# Redesigning a minibinder for MinC

The target is the septum formation inhibitor MinC from Clostridium.

Target sequence: MRRTVRSGQIINYPGNIVIIGDVNAGSEIYADGNIIVLGALKGYAHAGFGGNSKAIVAAFYLQPEILQIANVMTRSPEGSDKPQYPEVARVKGGTIIVEPYLPNKFI

Starting binder: SNLFEKKVRLHLKSGRVVVLTFRFKDGHISAEVEDNGKKRTVEDNGKEYSVEELEVKPDKDDPNKVEVKLKVDGEKFLIIVLIPN

Backbone model:
């Protein structure tokens, strides 16, 4: 059995991770592939851990403390408004971009 | 008795769509897997039904958490279902 997504929990899986629920602040999620959260993502998320820059991180409410895809990292700006719609993060041009999550385009 | 039901759609890079339906009722957990329109049922006393290595494992210490593992076209998935109380 692997760890849960409660605060202080670490999940590490050599594949894709889908969470139906919320990821609380202080949680850490590491995936070789994609990370998809059907809920709020507030913890630390690292997709494409083995260097897969095509991995994505998506959530109904994408509010991570720190977000990393492959070797590219970004931190949420202090005081950001809550997301108004689902979002997906991906690497484009060497940086992480965040865009609306279009339900019929993803896994 | 309470019934919790949740569906997850996995649109794999191969183009396959796998739909998982989880049901938690009266202390029993079951899963229904739909792969290309074919349905299969897995219950908490069932083991190792595939869509390539499908496993459903309720957490013994947390009745509101279920882990589902499967592999399709070489892609591994860990699905964590957090059941609201």
């Amino acid at each position: 059995m692997r760890r849960t997504v409660r605060s202080g929990q670490i999940i590490n899986y050599p594949g894709n991770i889908v969470i139906i629920g919320d990821v609380n602040a202080g949680s850490e999620i590491y995936a070789d592939g994609n990370i998809i959260v059907l809920g709020a993502l507030k913890g630390y998320a690292h997709a494409g851990f083995g260097g897969n820059s095509k991995a994505i991180v998506a959530a109904f409410y994408l509010q991570p403390e720190i977000l990393q895809i492959a070797n590219v990292m970004t931190r949420s700006p202090e005081g950001s408004d809550k997301p108004q719609y689902p979002e997906v993060a991906r690497v484009k041009g060497g940086t992480i971009i965040v865009e609306p999550y279009l339900p019929n385009k993803f896994i | 008795s309470n019934l919790f039901e949740k569906k997850v759609r996995l649109h794999l890079k191969s183009g396959r769509v796998v739909v998982l339906t989880f049901r938690f009722k009266d202390g029993h957990i079951s899963a229904e897997v739909e792969d290309n329109g074919k349905k299969r049922t897995v219950e908490d006393n069932g083991k190792e039904y595939s869509v390539e290595e499908l496993e459903v494992k309720p957490d013994k210490d947390d009745p509101n958490k279920v882990e589902v593992k499967l592999k399709v076209d070489g892609e591994k998935f860990l699905i964590i279902v957090l059941i609201p109380n």

All structures and outcomes here are computed predictions rather than measurements.

## D44→G + V51→P

Q: Could D44→G + V51→P weaken the interaction with the target?

A: Unlikely; the pair is predicted to strengthen it. Both positions lie in binder loops, with no lasting target contact before or after. Glycine allows unusual backbone angles and proline restricts them, so the benefit may come through loop shape. Both replacements are carried forward.

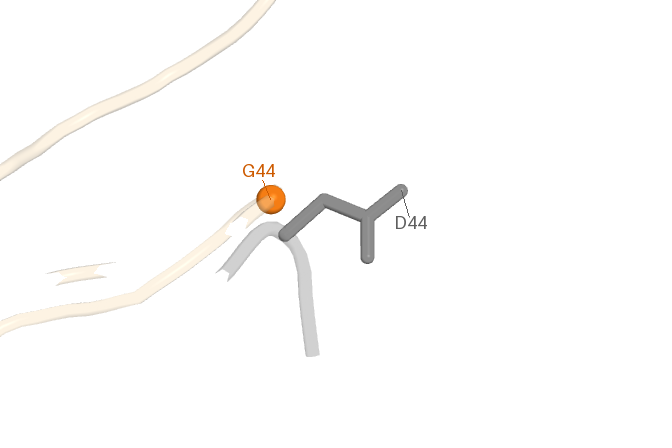
D44→G, with the old side chain gray and the new orange; target residues, blue in close-ups, are too distant to appear. In every panel, a dashed line is a polar contact in that particular model; the discussion ignores those that don't recur across predictions.

## V81→Y

Q: Is V81→Y a good idea or a bad idea for binding?

A: Bad idea; predicted binding drops sharply. Position 81 is on binder strand 8, which pairs with the target's N16–I20 strand through backbone hydrogen bonds. Valine only grazes target I20, whereas tyrosine rests against it, as binder I79 now does too. The added contact doesn't explain the loss, and valine stays.

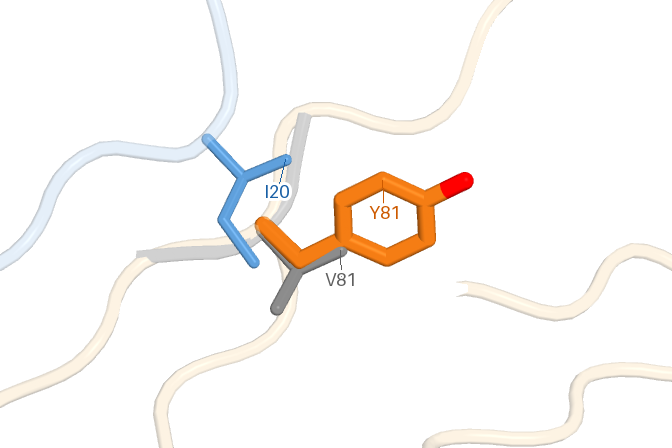
V81→Y beside target I20.

## F4→K + K76→E

Q: Would F4→K + K76→E be worth keeping for binding?

A: No, modelled binding declines steeply. On strand 8, glutamate keeps K76's hydrogen bonds with target N16 but loses its packing against target Y13, while binder V81 gains contact with target I20. Lysine's longer carbon chain may suit the aromatic ring better. However, position 4 on strand 1 could matter too, despite having no steady target contact in either form.

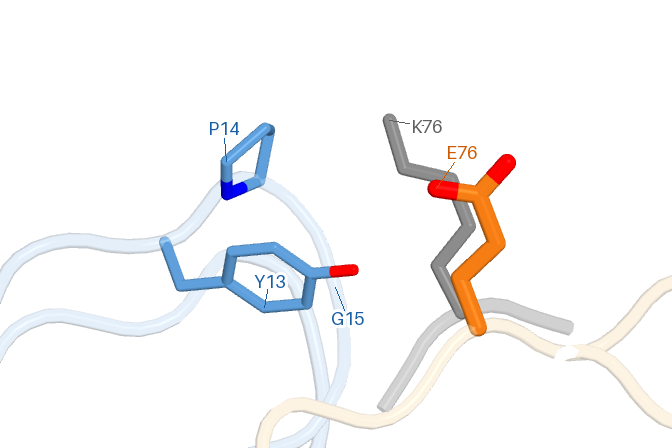
K76→E with target Y13, P14 and G15.

## F22→Y

Q: Could F22→Y weaken the interaction?

A: Yes, it is predicted to weaken it greatly. Either ring on strand 2 sits against target I20, and binder R9 and N64 gain contacts with target F106 and R3, respectively. The contacts offer no clear cause, though the added hydroxyl may be unwelcome in nonpolar surroundings.

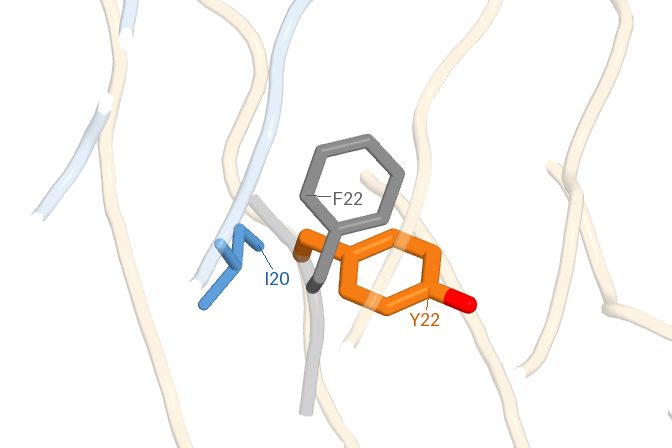
F22→Y near target I20, with the old binder laid onto the new pose.

## F77→E

Q: How about F77→E: good or bad for binding?

A: Bad; expected binding falls a long way. On strand 8, F77 lies against target N16. With glutamate, the binder has no reliably predicted placement, perhaps because a charged group cannot replace the ring's broad packing surface.

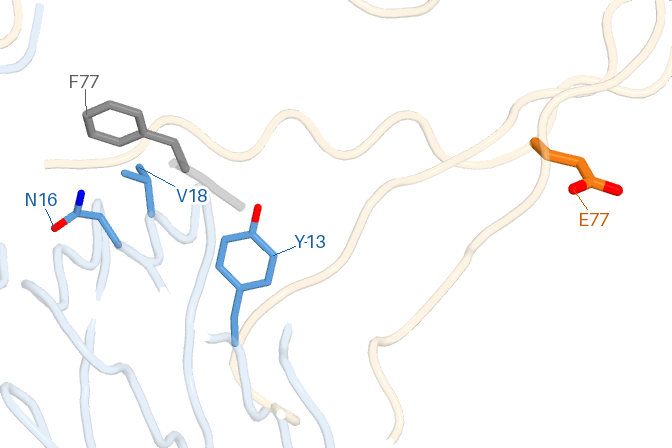
F77→E laid onto the earlier design's pose, with target Y13, N16 and V18.

## K7→I + P84→A + N85→S

Q: If K7→I + P84→A + N85→S were adopted, would they be worth keeping?

A: No, predicted binding is much poorer. Position 7 on strand 1 loses its light touch on target F106 and I107. In the binder's tail, alanine meets target R3 as proline does, but serine loses N85's faint contact with target M1. These small changes don't account for so large a decline.

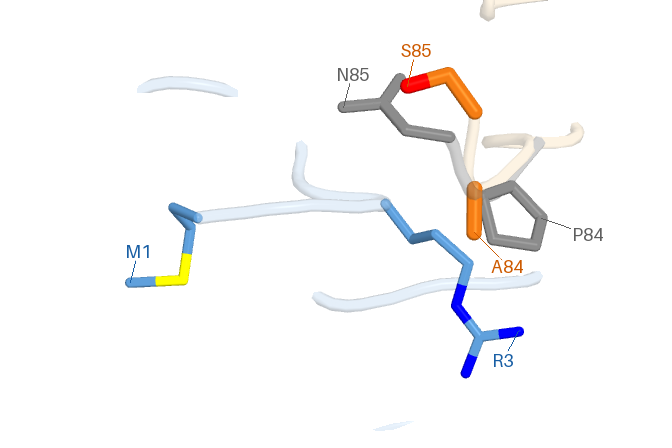
P84→A + N85→S with target M1 and R3.

## I79→P

Q: Could I79→P loosen the binder's hold?

A: Yes, severely, according to the prediction. I79 sits midway along strand 8 against target V18, and the proline design has no dependable bound structure. Proline lacks a backbone NH and fits poorly within sheets, so it probably distorts the pairing strand.

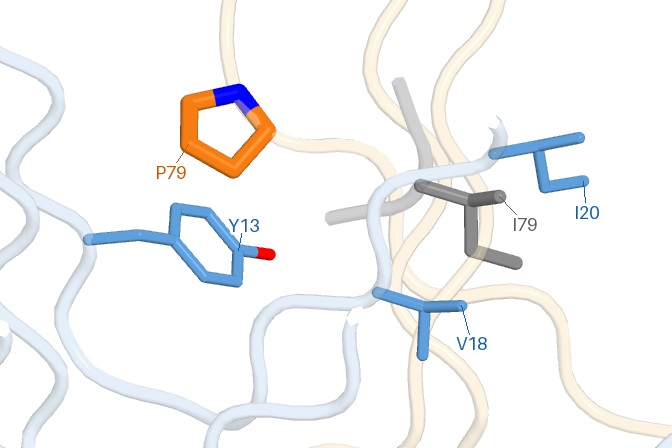
I79→P laid onto the earlier design's pose, with target Y13, V18 and I20.

## G44→Q

Q: G44→Q: good idea or bad idea?

A: Neither, really. Predicted binding holds steady. Neither residue makes lasting target contact from this loop, and glycine appears not to be essential here. The best design so far keeps G44.

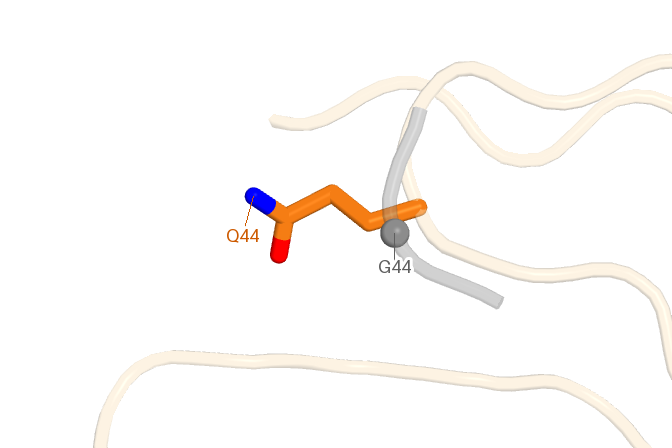
G44→Q, with no target residue close enough to draw.

## V19→T + E48→S + I80→Y

Q: Would V19→T + E48→S + I80→Y be worth adopting?

A: Yes, modelled binding improves. On strand 8, tyrosine preserves isoleucine's contact with target I11 and its backbone bonds to target V18 and I20, and also reaches target I19. Binder I79 gains contact with target I20.

The larger ring may cover this hydrophobic patch better. Binder positions 19 and 48, on strands 2 and 5, stay out of steady contact but could contribute indirectly. All three replacements are carried forward.

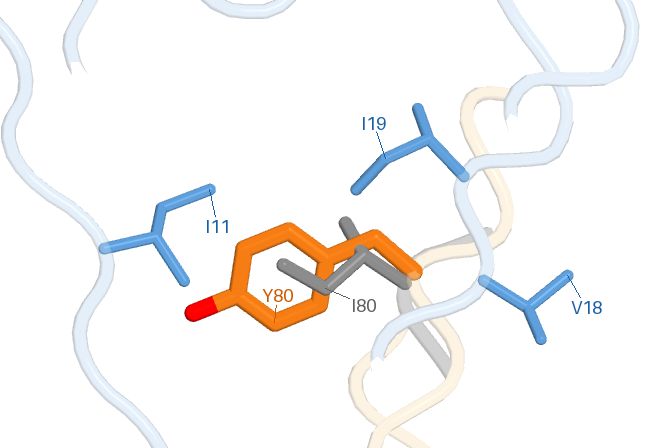
I80→Y with target I11, V18 and I19.

## L10→D

Q: Could L10→D weaken the interaction?

A: Yes, a large loss is expected. L10 on strand 1 only brushes target I107, yet aspartate leaves the binder's placement uncertain. A charge here may disturb hydrophobic packing within the binder itself.

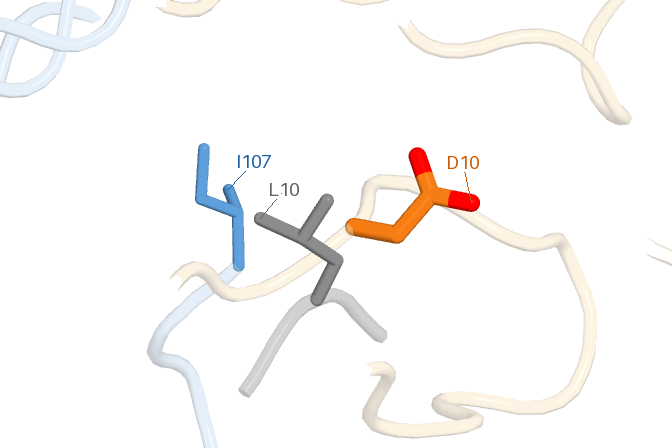
L10→D laid onto the earlier design's pose, with target I107.

## I79→F

Q: Is I79→F a good or a bad move for binding?

A: A good one; predicted affinity rises. Phenylalanine on strand 8 keeps the contact with target V18 but gives up target I20. Meanwhile, binder L82 gains packing against target V5, and binder N85 forms a hydrogen bond to target R3. Unlike proline, phenylalanine suits a strand, and its bulk may seat this one better. F79 joins the best design so far.

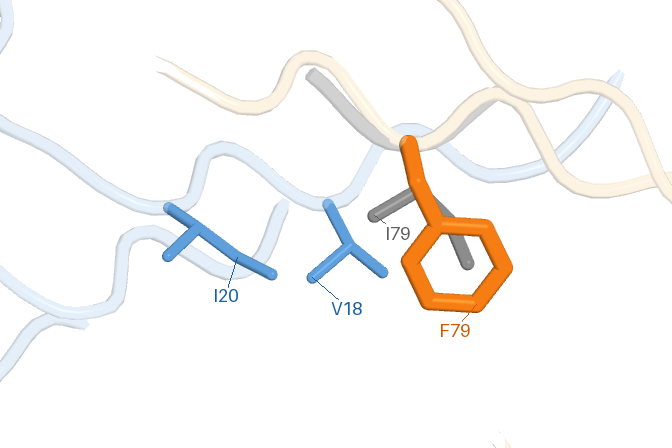
I79→F with target V18 and I20.

## L78→Q + F79→V + L82→M

Q: Would L78→Q + F79→V + L82→M be worth keeping?

A: No, computed binding declines sharply. Along strand 8, L78 meets target Y13, F79 meets target V18, and L82 nestles among target R3, T4, V5 and G21. The new design yields no trustworthy pose. Added polarity at 78, lost bulk at 79 or extra flexibility at 82 could each be responsible.

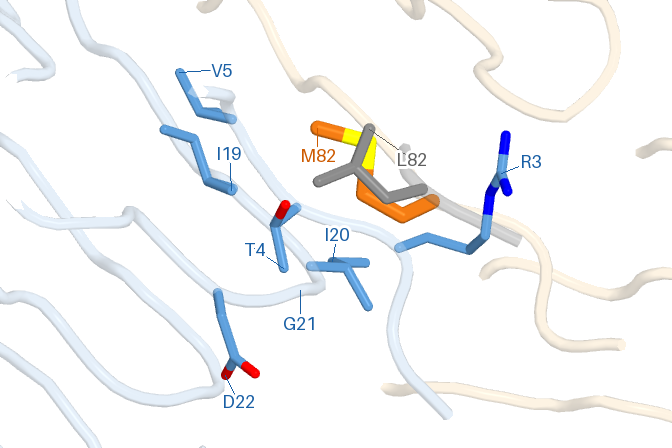
L82→M with target R3–V5 and I19–D22.

## L78→A + L82→F

Q: Could L78→A + L82→F weaken the interaction?

A: Yes, it is predicted to be far weaker. Even with F79 retained, changing both strand 8 leucines leaves no convincing bound arrangement. Alanine may be too small to cover target Y13, or phenylalanine too bulky beside target V5 and G21; neither is tested alone.

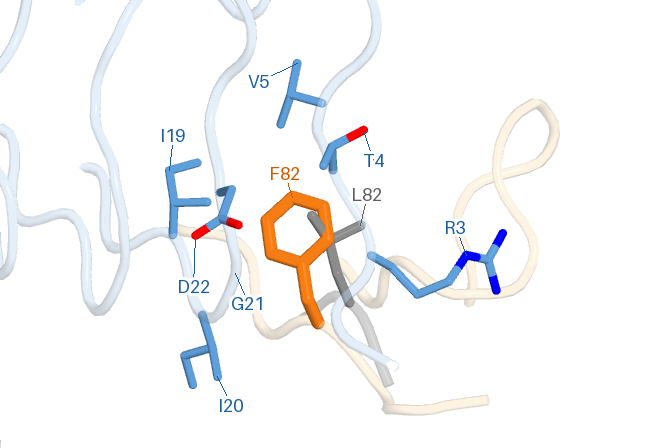
L82→F laid onto the earlier design's pose, with target R3–V5 and I19–D22.

## Y80→I + I83→L

Q: What about Y80→I + I83→L: good idea or bad?

A: Bad idea; predicted binding drops. Isoleucine at 80 keeps the backbone pairing and contacts with target I11 and I19, but no longer reaches target V5. Loop position 83 skims target R3 either way, while R3 loses its salt bridge with binder D62 and hydrogen bond with binder N85. This fits a preference for tyrosine's reach, though I83→L may share the blame.

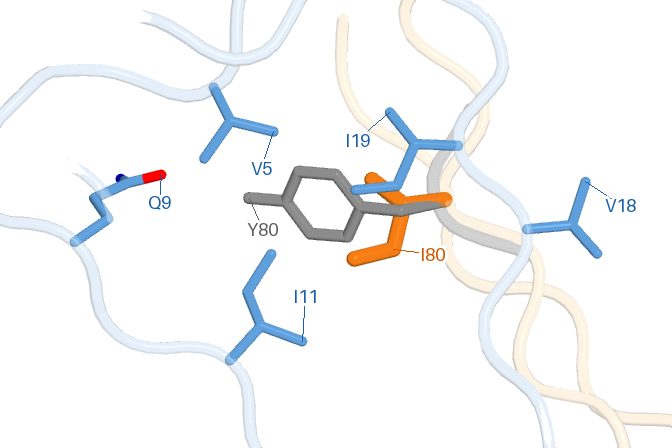
Y80→I with target V5, Q9, I11, V18 and I19.

## F79→I + Y80→I + I83→L

Q: If F79→I + Y80→I + I83→L were adopted, would binding benefit?

A: No, it is expected to suffer badly. Position 79 still meets target V18, but position 80 loses target V5 and I19, and binder K69 loses target Y13. Target R3 again loses binder D62 and N85, though it gains P84. Only F79→I separates this design from the previous one, so the deeper fall supports phenylalanine at 79.

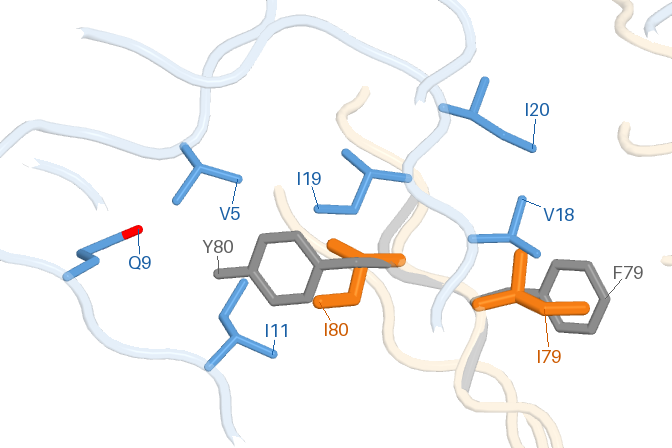
F79→I + Y80→I with target V5, Q9, I11 and V18–I20.

## L10→W + K69→I

Q: Could L10→W + K69→I weaken the interaction?

A: Yes, the modelled loss is large. L10 just grazes target F106, whereas tryptophan presses against target V18 and I36, and binder V81 gains target I20. On strand 7, however, isoleucine retains little of K69's contact with target Y13, and binder N85 loses its bond to target R3. Crowding by tryptophan or poorer cover for Y13 may outweigh the gains.

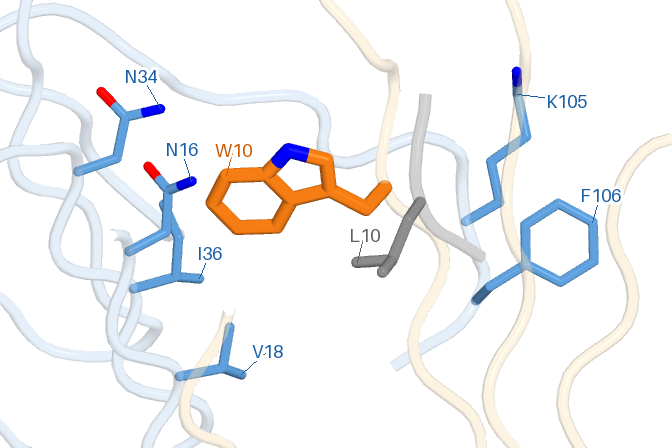
L10→W with target N16, V18, N34, I36, K105 and F106.

## R9→Y + P84→W

Q: R9→Y + P84→W: good or bad for binding?

A: Bad; predicted affinity falls. Tyrosine on strand 1 and tryptophan in the tail turn glancing contacts with target I107 and R3, respectively, into closer packing. Yet R3 loses its links to binder D62 and N85, suggesting that aromatic bulk is a poor trade for those polar partners.

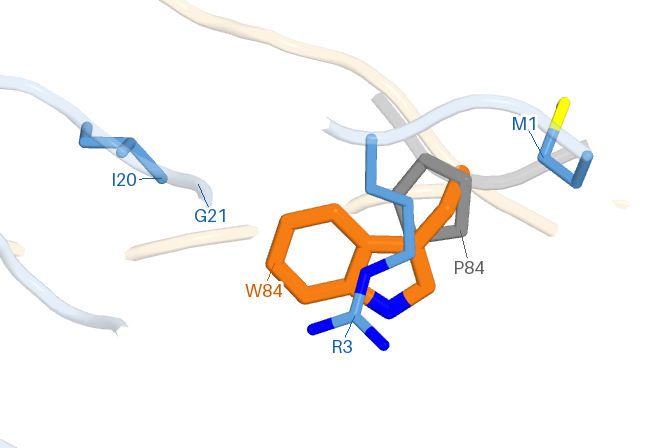
P84→W with target M1, R3, I20 and G21.

## What MinC wants from a binder

The overall best design carries V19→T + D44→G + E48→S + V51→P + I79→F + I80→Y. It is predicted to bind far better than the start, with a confidently modelled interface.

Final binder: SNLFEKKVRLHLKSGRVVTLTFRFKDGHISAEVEDNGKKRTVEGNGKSYSPEELEVKPDKDDPNKVEVKLKVDGEKFLFYVLIPN

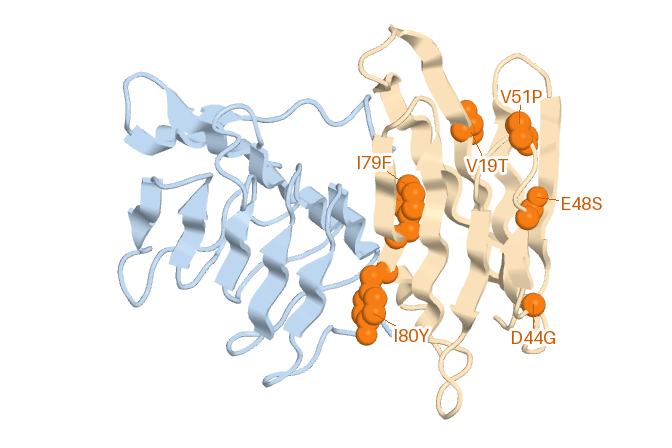
The final complex, with the target pale blue, the binder pale orange and side chains that differ from the start as orange spheres.

The predictions favor a binder strand whose backbone, at positions 76, 78, 80 and 82, pairs with target N16, V18 and I20. Its side chains should be mostly hydrophobic or aromatic: F77 against target N16, L78 against target Y13, F79 against target V18, Y80 across target V5, I11 and I19, and L82 beside target V5 and G21. Single replacements support the two phenylalanines, while evidence for the others comes from combined changes.

Around that strand, the predictions favor keeping F22 against target I20 and leucine at binder position 10. More tentatively, they favor the long chains of K69 and K76 beside target Y13, and the polar D62 and N85 as partners for target R3.

They argue against proline within the pairing strand, negative charge at binder positions 10 and 77, and tyrosine at 22 or 81. Extra contact alone is a poor guide, since several bulkier designs add packing yet are predicted to bind worse.